# Mutating a minibinder against UPF0102 protein B8V81_4647

The target is UPF0102 protein B8V81_4647 from Bacillales.

Target sequence: MKKRPIGKESRGAAHAAGSGAGQPVRSPRSDRRKESGRIGEDAAAAWLERGGLRLLERNWRCRLGELDLIAEDGGTLVFIEVRSARTGSRFGSAAEALHGRKQLKVRQVAGVYLQQKGWDGRPIRFDAAAVTLDASGLRALEVLHVKNAF

Starting binder sequence: DIIRAFLREAKSLPKEKLYKLLKDNIPKLAKSFAKQRENYSEEEIKELKRIAVSQHFEFLKSGKRRPFREFVELLNQ

A model of the two together, with the target as the first chain:
């Protein structure tokens, strides 16, 4: 499924977000995070391909959420969550996004993907890619691929 | 068992002390895992991976490049 870019900023939501409480998190800082997230995702994708995985999807979405990368590792379908952290960041938490609530959500969304493709019987795996970015967040320094991360 | 003892101790430590514990014990953990990997459950292996990745990023705070890549690659096998 080809993901459509969100065609325009949610102007209707902008009117609703005039109050302080419940305000959308879409800010100039959010745009910078999108760019760093894209850089990390691109680096993870390149690393996984060099490691022999064949990429099938990027940023696959359904009503329940999204999946960062979907690939094949031989006969196994692999769902990869990408997390980035900048060197020097107090954010030692990229791997912690693999914990608890996020794991359940990713499995739920993966289930939708499998159903839509008719692949419910295929062997599957859930991996993570932990990407180290430089201090600016604009250059990927390293990718740590964690198989069967969750 | 060295890996199970490590996992038990890791649960009771703050991240700062866990970082040193992992760093100092990586060679022993890796050697033990390589010898008897089939003895560990998927949950135990996932917990080792989670700790290694978490502490990998804690190392980056110091500005030093001491990733736990080789240990994670071993656990991936």
């Amino acid at each position: 499924m080809k993901k459509r870019p969100i065609g325009k900023e949610s102007r209707g939501a902008a009117h609703a977000a005039g109050s302080g409480a419940g305000q959308p998190v879409r800010s100039p800082r959010s745009d910078r995070r999108k760019e760093s997230g894209r850089i990390g995702e691109d680096a993870a994708a390149a690393w996984l391909e060099r490691g022999g995985l064949r990429l099938l999807e990027r940023n696959w979405r359904c009503r329940l959420g999204e999946l960062d990368l979907i690939a094949e590792d031989g006969g196994t379908l692999v769902f990869i969550e990408v997390r980035s952290a900048r060197t020097g960041s107090r954010f030692g938490s990229a791997a912690e996004a693999l914990h608890g609530r996020k794991q359940l959500k990713v499995r739920q969304v993966a289930g939708v993907y499998l159903q839509q493709k008719g692949w419910d019987g295929r062997p599957i795996r859930f991996d993570a890619a932990a990407v180290t970015l430089d201090a600016s967040g604009l250059r990927a320094l390293e990718v740590l691929h964690v198989k069967n991360a969750f | 068992d060295i890996i199970r003892a490590f996992l038990r101790e890791a649960k009771s430590l703050p991240k700062e002390k866990l970082y040193k514990l992992l760093k100092d014990n990586i060679p022993k953990l890796a050697k033990s895992f390589a010898k008897q990997r089939e003895n560990y459950s998927e949950e135990e292996i996932k917990e080792l991976k989670r700790i290694a990745v978490s502490q990998h990023f804690e190392f980056l705070k110091s500005g030093k490049r001491r990733p736990f890549r080789e240990f994670v690659e071993l656990l991936n096998q």

Every structure and every effect on binding described here is predicted by computation rather than measured.

## K49E+V72T

What happens when binder Lys49, in helix 3, becomes glutamate and Val72, in helix 4, becomes threonine?

Prediction: The pair is computed to be strongly unfavorable, and the starting design remains the incumbent, the best design so far. Lys49 lies against target Val146 and hydrogen-bonds to the backbone of target Lys147, while Val72 touches target Leu144. The variant cannot be placed reliably on the target. Either the reversed charge or the new hydroxyl at a nonpolar contact could be responsible.

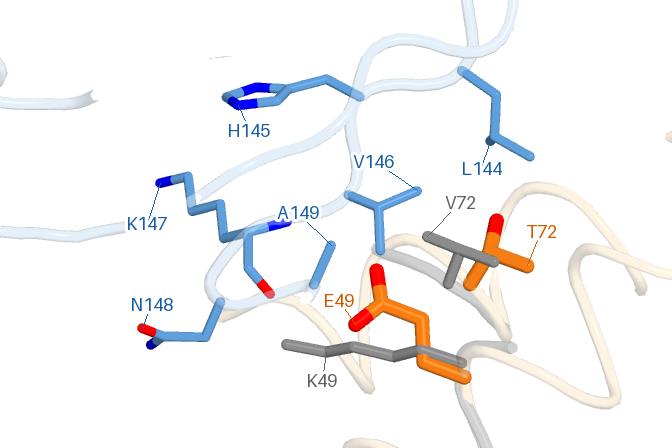
K49E+V72T overlaid on the earlier pose near target Leu144, Val146 and Lys147, with old side chains gray, new ones orange and target residues blue. Here and below, any dashes link polar atoms that lie close in one sampled model; a bond that most other predictions lack is treated as absent in the text.

## L60Y

How does the design respond to tyrosine in place of binder Leu60, in helix 3?

Prediction: This mutation is computed to be favorable and joins the incumbent. Leucine touches only target Thr132, whereas tyrosine also reaches target Thr87, Leu141 and Glu142. The larger ring probably covers surface that leucine leaves open.

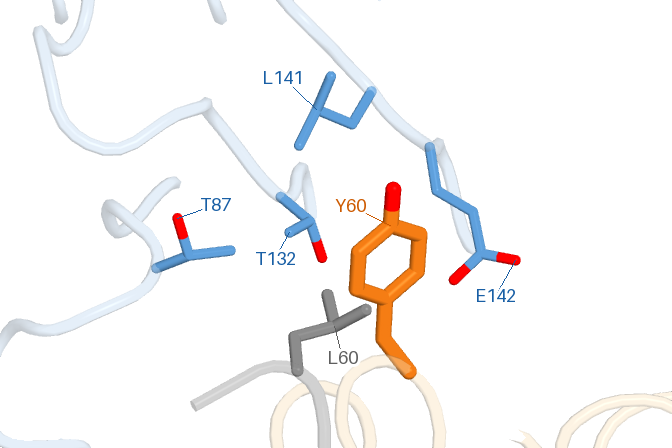
L60Y in the new pose, with target Thr87, Thr132, Leu141 and Glu142.

## K49E+V53T

What if glutamate at binder position 49 is paired with threonine at 53, a turn further along helix 3?

Prediction: The combination is computed to be highly unfavorable and is dropped. In the incumbent, Lys49 and Val53 both rest on target Val146, and the lysine also bonds to the backbone of target Lys147. No dependable arrangement emerges for the variant. K49E is common to this pair and the earlier one, which makes it a suspect without clearing V53T.

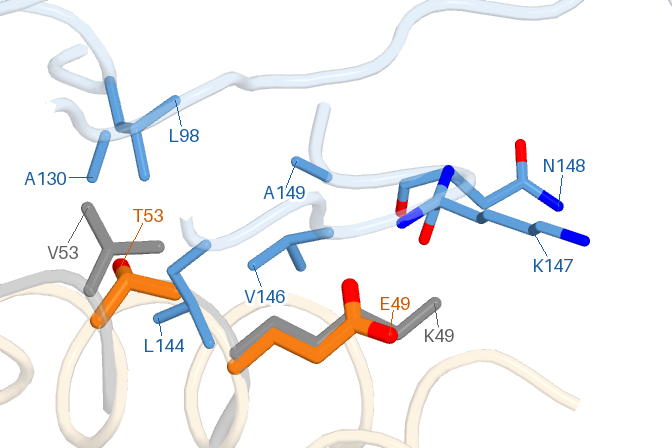
K49E+V53T overlaid on the earlier pose near target Leu98, Val146 and Lys147.

## Y60F

Does it matter if binder Tyr60 loses its hydroxyl and becomes phenylalanine?

Prediction: The change is computed to be about neutral, so tyrosine stays. Phenylalanine meets the same target residues, Thr87, Thr132, Leu141 and Glu142, suggesting that the ring supplies the benefit and the hydroxyl adds little.

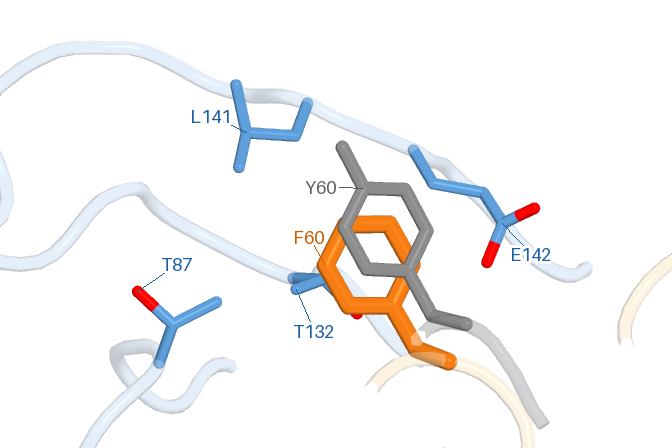
Y60F beside target Thr87, Thr132, Leu141 and Glu142.

## N76R

What follows from replacing binder Asn76, in helix 4, with arginine?

Prediction: Arginine is computed to be strongly unfavorable, and Asn76 is retained. The asparagine hydrogen-bonds to the backbone of target His145 and Lys147 and sits against target Val146. With arginine, the binder's placement is uncertain. Backbone hydrogen bonds demand close geometry, which a much longer side chain may be unable to reproduce.

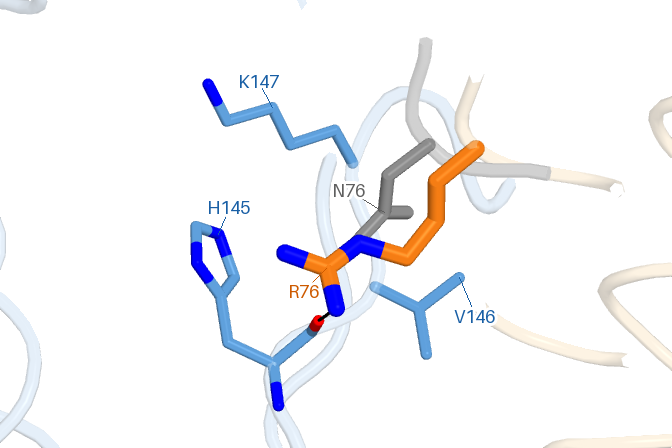
N76R beside target His145, Val146 and Lys147.

## R50Q+H56F

In binder helix 3, Arg50 becomes glutamine and His56 becomes phenylalanine. How does this variant compare?

Prediction: It is computed to be favorable, and both mutations are carried forward. Arg50 only grazes target Gln103, whereas Gln50 hydrogen-bonds to the backbone of target Ala149. Phe56 gives up histidine's hydrogen bond to target Thr132, keeps contact with target Ala130 and adds Glu142 and Leu144. Neighboring binder Phe57 also gains contact with target Ser84, Ala130 and Val131. The benefit could come from the new bond, the broader packing or both.

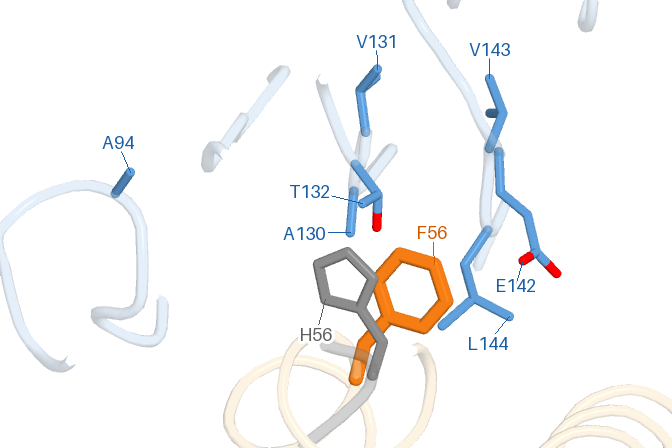
H56F among target Ala130, Thr132, Glu142 and Leu144.

## V72F

What does phenylalanine do in place of binder Val72?

Prediction: The mutation is computed to be unfavorable, leaving the incumbent in place. The ring extends beyond target Leu144 to His145 and Val146, but the binder shifts. Binder Phe57 gains target Phe91 while binder Glu16 loses it, Gln50 loses its bond to target Ala149, and Phe56 leaves target Ala130. The added bulk seems to win local contact at the expense of the wider fit.

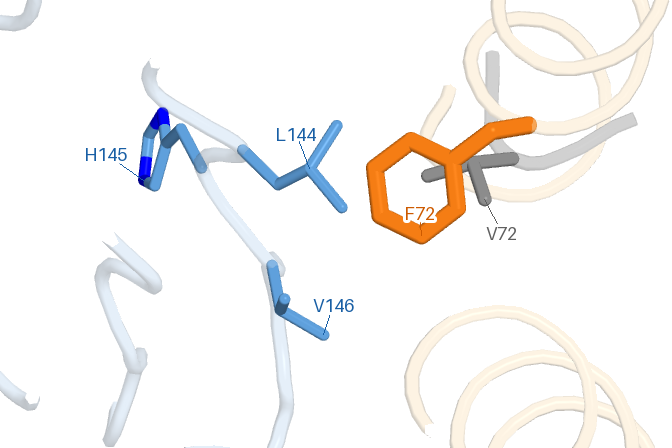
V72F beside target Leu144, His145 and Val146.

## K49W

How does tryptophan fare at binder position 49?

Prediction: It is computed to be very unfavorable and is not kept. Lys49 lies along target Val146, Lys147 and Ala149 and bonds to the Lys147 backbone, whereas the variant has no well-defined position on the target. A bulky, rigid ring probably cannot imitate a flexible chain tipped with a hydrogen-bond donor.

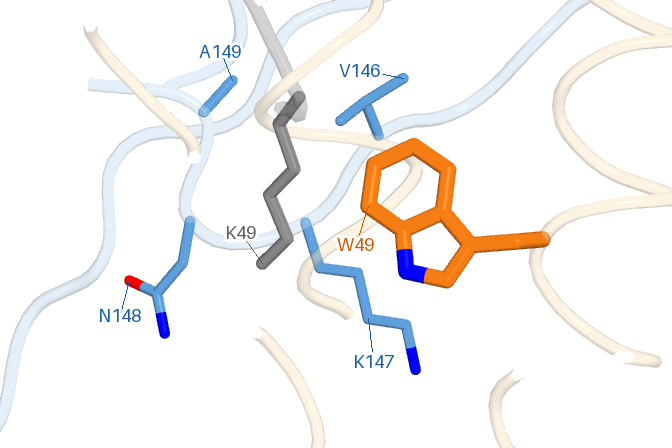
K49W overlaid on the earlier pose near target Val146, Lys147 and Ala149.

## R65H+F68L+N76W

What is the effect of putting histidine at 65, leucine at 68 and tryptophan at 76, all in binder helix 4?

Prediction: Together they are computed to be strongly unfavorable, and the incumbent stands. Arg65 forms a salt bridge with target Glu142, Phe68 covers target Leu144, and Asn76 bonds to the backbone of target His145 and Lys147. The variant yields no trustworthy complex. Losing Asn76 is a plausible cause given N76R, but the salt bridge and aromatic contact are also at stake.

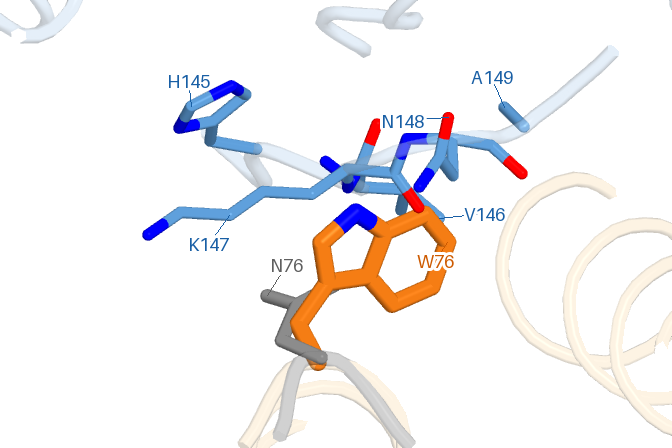
N76W overlaid on the earlier pose near target His145, Val146 and Lys147.

## V72D

What if binder Val72 becomes aspartate?

Prediction: Aspartate is computed to be highly unfavorable, so valine stays. Valine makes a nonpolar contact with target Leu144, and the variant cannot be positioned with confidence. A carboxylate pressed against leucine would likely shed water without gaining a polar partner. Taken with V72F, this suggests a preference for a small hydrophobic side chain.

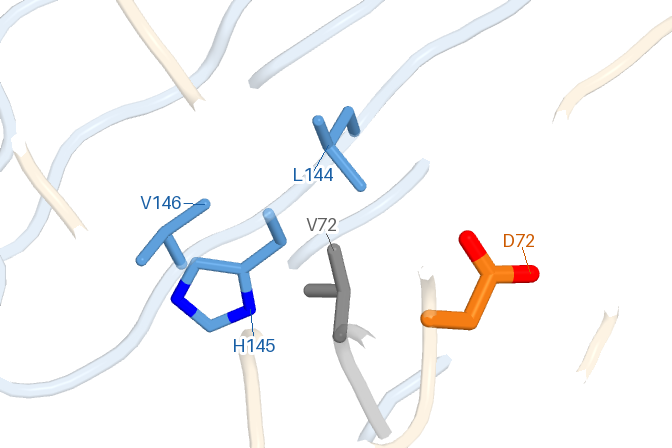
V72D beside target Leu144, His145 and Val146.

## E16A+F57Y+F68Y

Binder Glu16, in helix 2, becomes alanine, while Phe57 and Phe68 become tyrosines. What results?

Prediction: The set is computed to be roughly neutral and is not adopted. Ala16 still touches target Phe91, and Tyr68 still touches target Leu144. Tyr57 trades target Ser84, Ala130 and Val131 for Arg86, Thr87 and a hydrogen bond to the Gly88 backbone. Binder Phe56 gains target Ala85 but loses Glu142 and Leu144. These gains and losses may cancel.

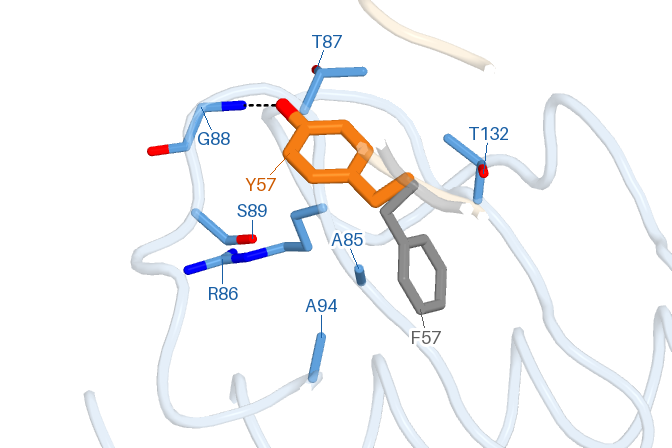
F57Y among target Ala85, Arg86, Thr87, Gly88 and Thr132.

## E58L

What comes of exchanging binder Glu58, in helix 3, for leucine?

Prediction: The exchange is computed to be favorable, giving a new incumbent. Glutamate merely brushes target Arg90, while leucine settles against target Phe91. Pairing a nonpolar side chain with that ring plausibly outweighs the contacts that binder Phe57 loses with target Ser84, Ala130 and Val131.

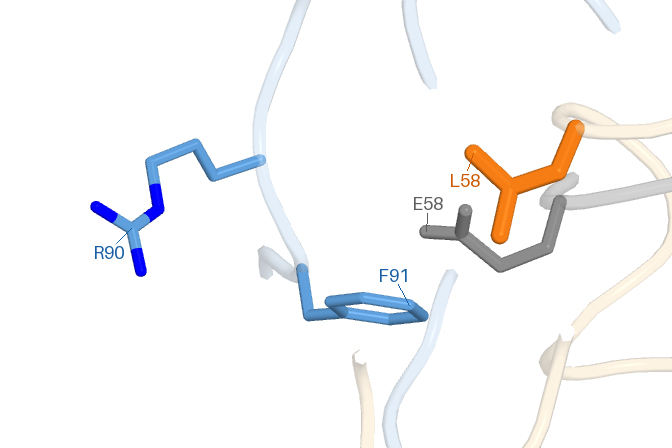
E58L beside target Arg90 and Phe91.

## Q50R

What happens when binder Gln50 returns to arginine?

Prediction: The reversion is computed to be essentially neutral, and glutamine remains. The bond to the backbone of target Ala149 gives way to contact with target Leu98. That hydrogen bond therefore appears replaceable in this design.

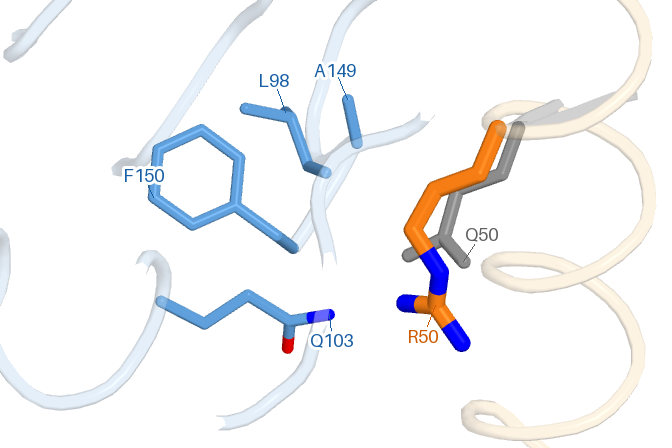
Q50R near target Leu98, Gln103, Ala149 and Phe150.

## Q50R+Y60L

How does the binder fare with both Arg50 and Leu60 restored?

Prediction: This variant is computed to be strongly unfavorable and is set aside. Arg50 touches target Gln103 instead of bonding to Ala149. Leu60 keeps target Thr132 but loses Leu141 and Glu142. Binder Lys15 and Phe68 also part from target Phe91 and Leu144, respectively, although binder Phe57 regains some packing. Since Q50R alone makes little difference, losing the ring at 60 is the likely cause.

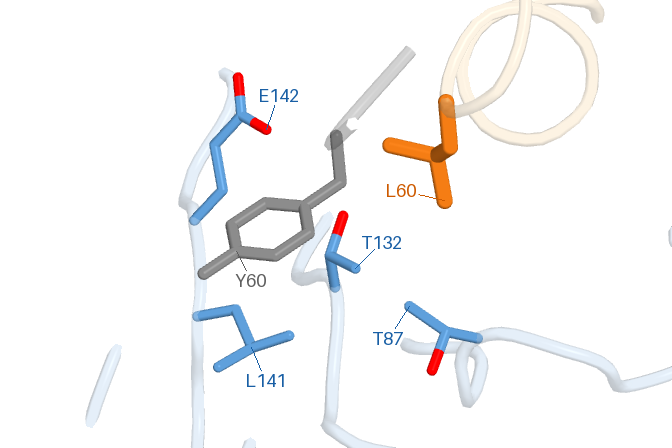
Y60L beside target Thr87, Thr132, Leu141 and Glu142.

## K49E

What does glutamate at binder position 49 do on its own?

Prediction: K49E is computed to be very unfavorable, and lysine is kept. Lys49 contacts target Val146 and Lys147, while the variant finds no reliable placement. Glutamate's carboxylate cannot donate a hydrogen bond to the target Lys147 backbone as lysine can, which may explain the result. This mutation could account for both earlier pairs containing it, so the effects of V72T and V53T remain unknown.

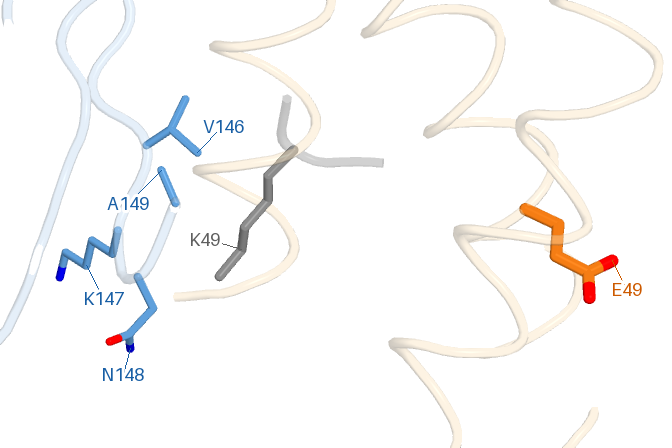
K49E overlaid on the earlier pose near target Val146, Lys147 and Ala149.

## K15V+Q50L

What if binder Lys15, in helix 2, becomes valine and Gln50 becomes leucine?

Prediction: The pair is computed to be about neutral, and the incumbent is unchanged. Lys15 rests on target Phe91, whereas valine only skims target Phe91 and Ala95. Leu50 replaces glutamine's hydrogen bond with packing against target Leu98 and Ala149, again suggesting that position 50 accepts varied chemistry.

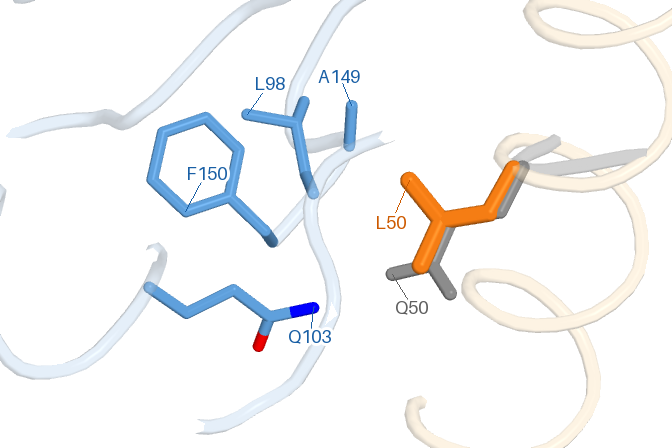
Q50L near target Leu98, Gln103, Ala149 and Phe150.

## K15L+R69W

How do leucine at binder position 15 and tryptophan at 69, in helix 4, affect the design?

Prediction: They are computed to be highly unfavorable, and neither is kept. Leu15 lacks lysine's contact with target Phe91 and finds no lasting substitute. Arg69 makes a salt bridge with target Glu142 and bonds to the Val143 backbone, while Trp69 instead meets target Cys62, Arg63 and Leu64. Binder Asn76 also loses its packing against target Lys147. Because the preceding variant tolerates losing Lys15, R69W is the likelier cause, though it is not isolated.

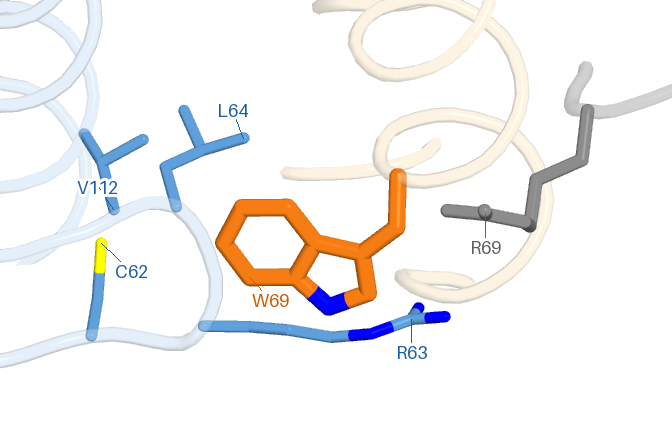
R69W in the new pose, with target Cys62, Arg63, Leu64 and Val112.

## A10S+F56H+F57Q

Binder Ala10, in helix 1, becomes serine, Phe56 returns to histidine and Phe57 becomes glutamine. What is the outcome?

Prediction: The combination is computed to be favorable and becomes the incumbent. Position 10 has no persistent target contact before or after. His56 leaves target Glu142, Val143 and Leu144, lies along Ala130 and Val131, and recovers its hydrogen bond to Thr132. Gln57 leaves target Ala95 and Thr132, adds Arg86, and hydrogen-bonds to the Ser89 backbone, while its own backbone bonds to that of target Gly88.

Binder Leu58 and Lys61 gain contact with target Gly88 and Thr87, respectively, though binder Arg69 loses its bond to target Val143. A closer polar fit to this target loop and the nearby strand may explain the gain, but no single mutation can be credited.

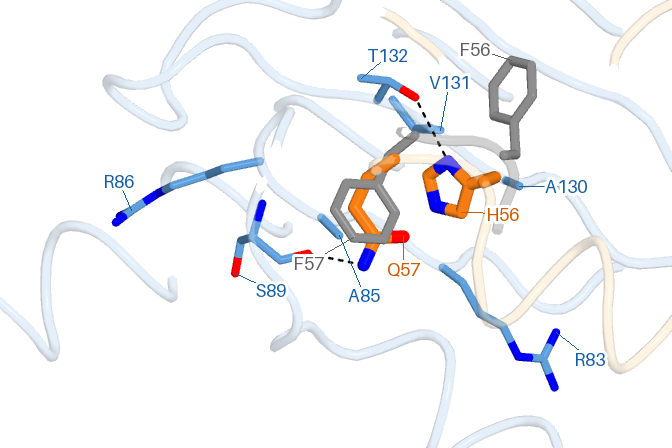
F56H+F57Q among target Ala85, Arg86, Ser89, Ala130, Val131 and Thr132.

## The resulting design: A10S+R50Q+F57Q+E58L+L60Y

This last incumbent is the best design overall and is computed to be far more favorable than the start, with a confidently predicted interface.

Final binder sequence: DIIRAFLRESKSLPKEKLYKLLKDNIPKLAKSFAKQRENYSEEEIKELKQIAVSQHQLFYKSGKRRPFREFVELLNQ

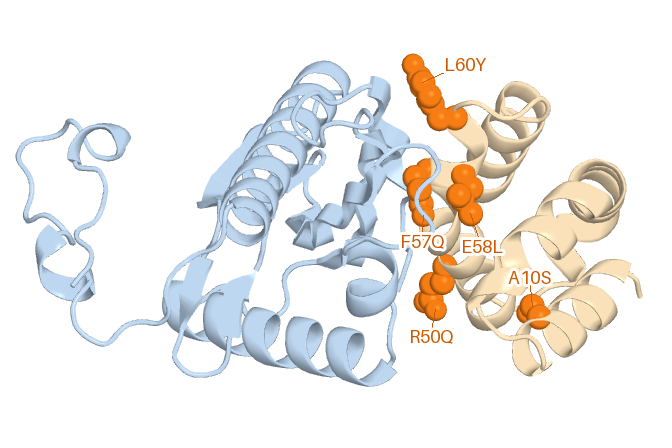
The final complex, with the target pale blue, the binder pale orange and side chains that differ from the start as orange spheres.

## What this target wants from a binder

The predictions favor an interface carried by binder helices 3 and 4, with hydrogen bonds to the target backbone from Lys49, at target Lys147, and from Asn76, at target His145 and Lys147. They also favor an aromatic ring at binder position 60, against target Thr132, Leu141 and Glu142, and leucine over glutamate at binder position 58. Binder His56 and Gln57, introduced together with Ser10, supply hydrogen bonds to target Thr132 and the loop at Gly88 and Ser89.

The best design also keeps Arg65 and Arg69 paired with target Glu142, Val53 on target Leu98, Ala128 and Val146, and Phe68 on target Leu144, although none of these binder positions is tested alone. Binder position 50 appears permissive.

The predictions argue against glutamate or tryptophan at binder position 49, leucine at 60, aspartate or phenylalanine in place of Val72, a large side chain at 76 and, less certainly, tryptophan at 69.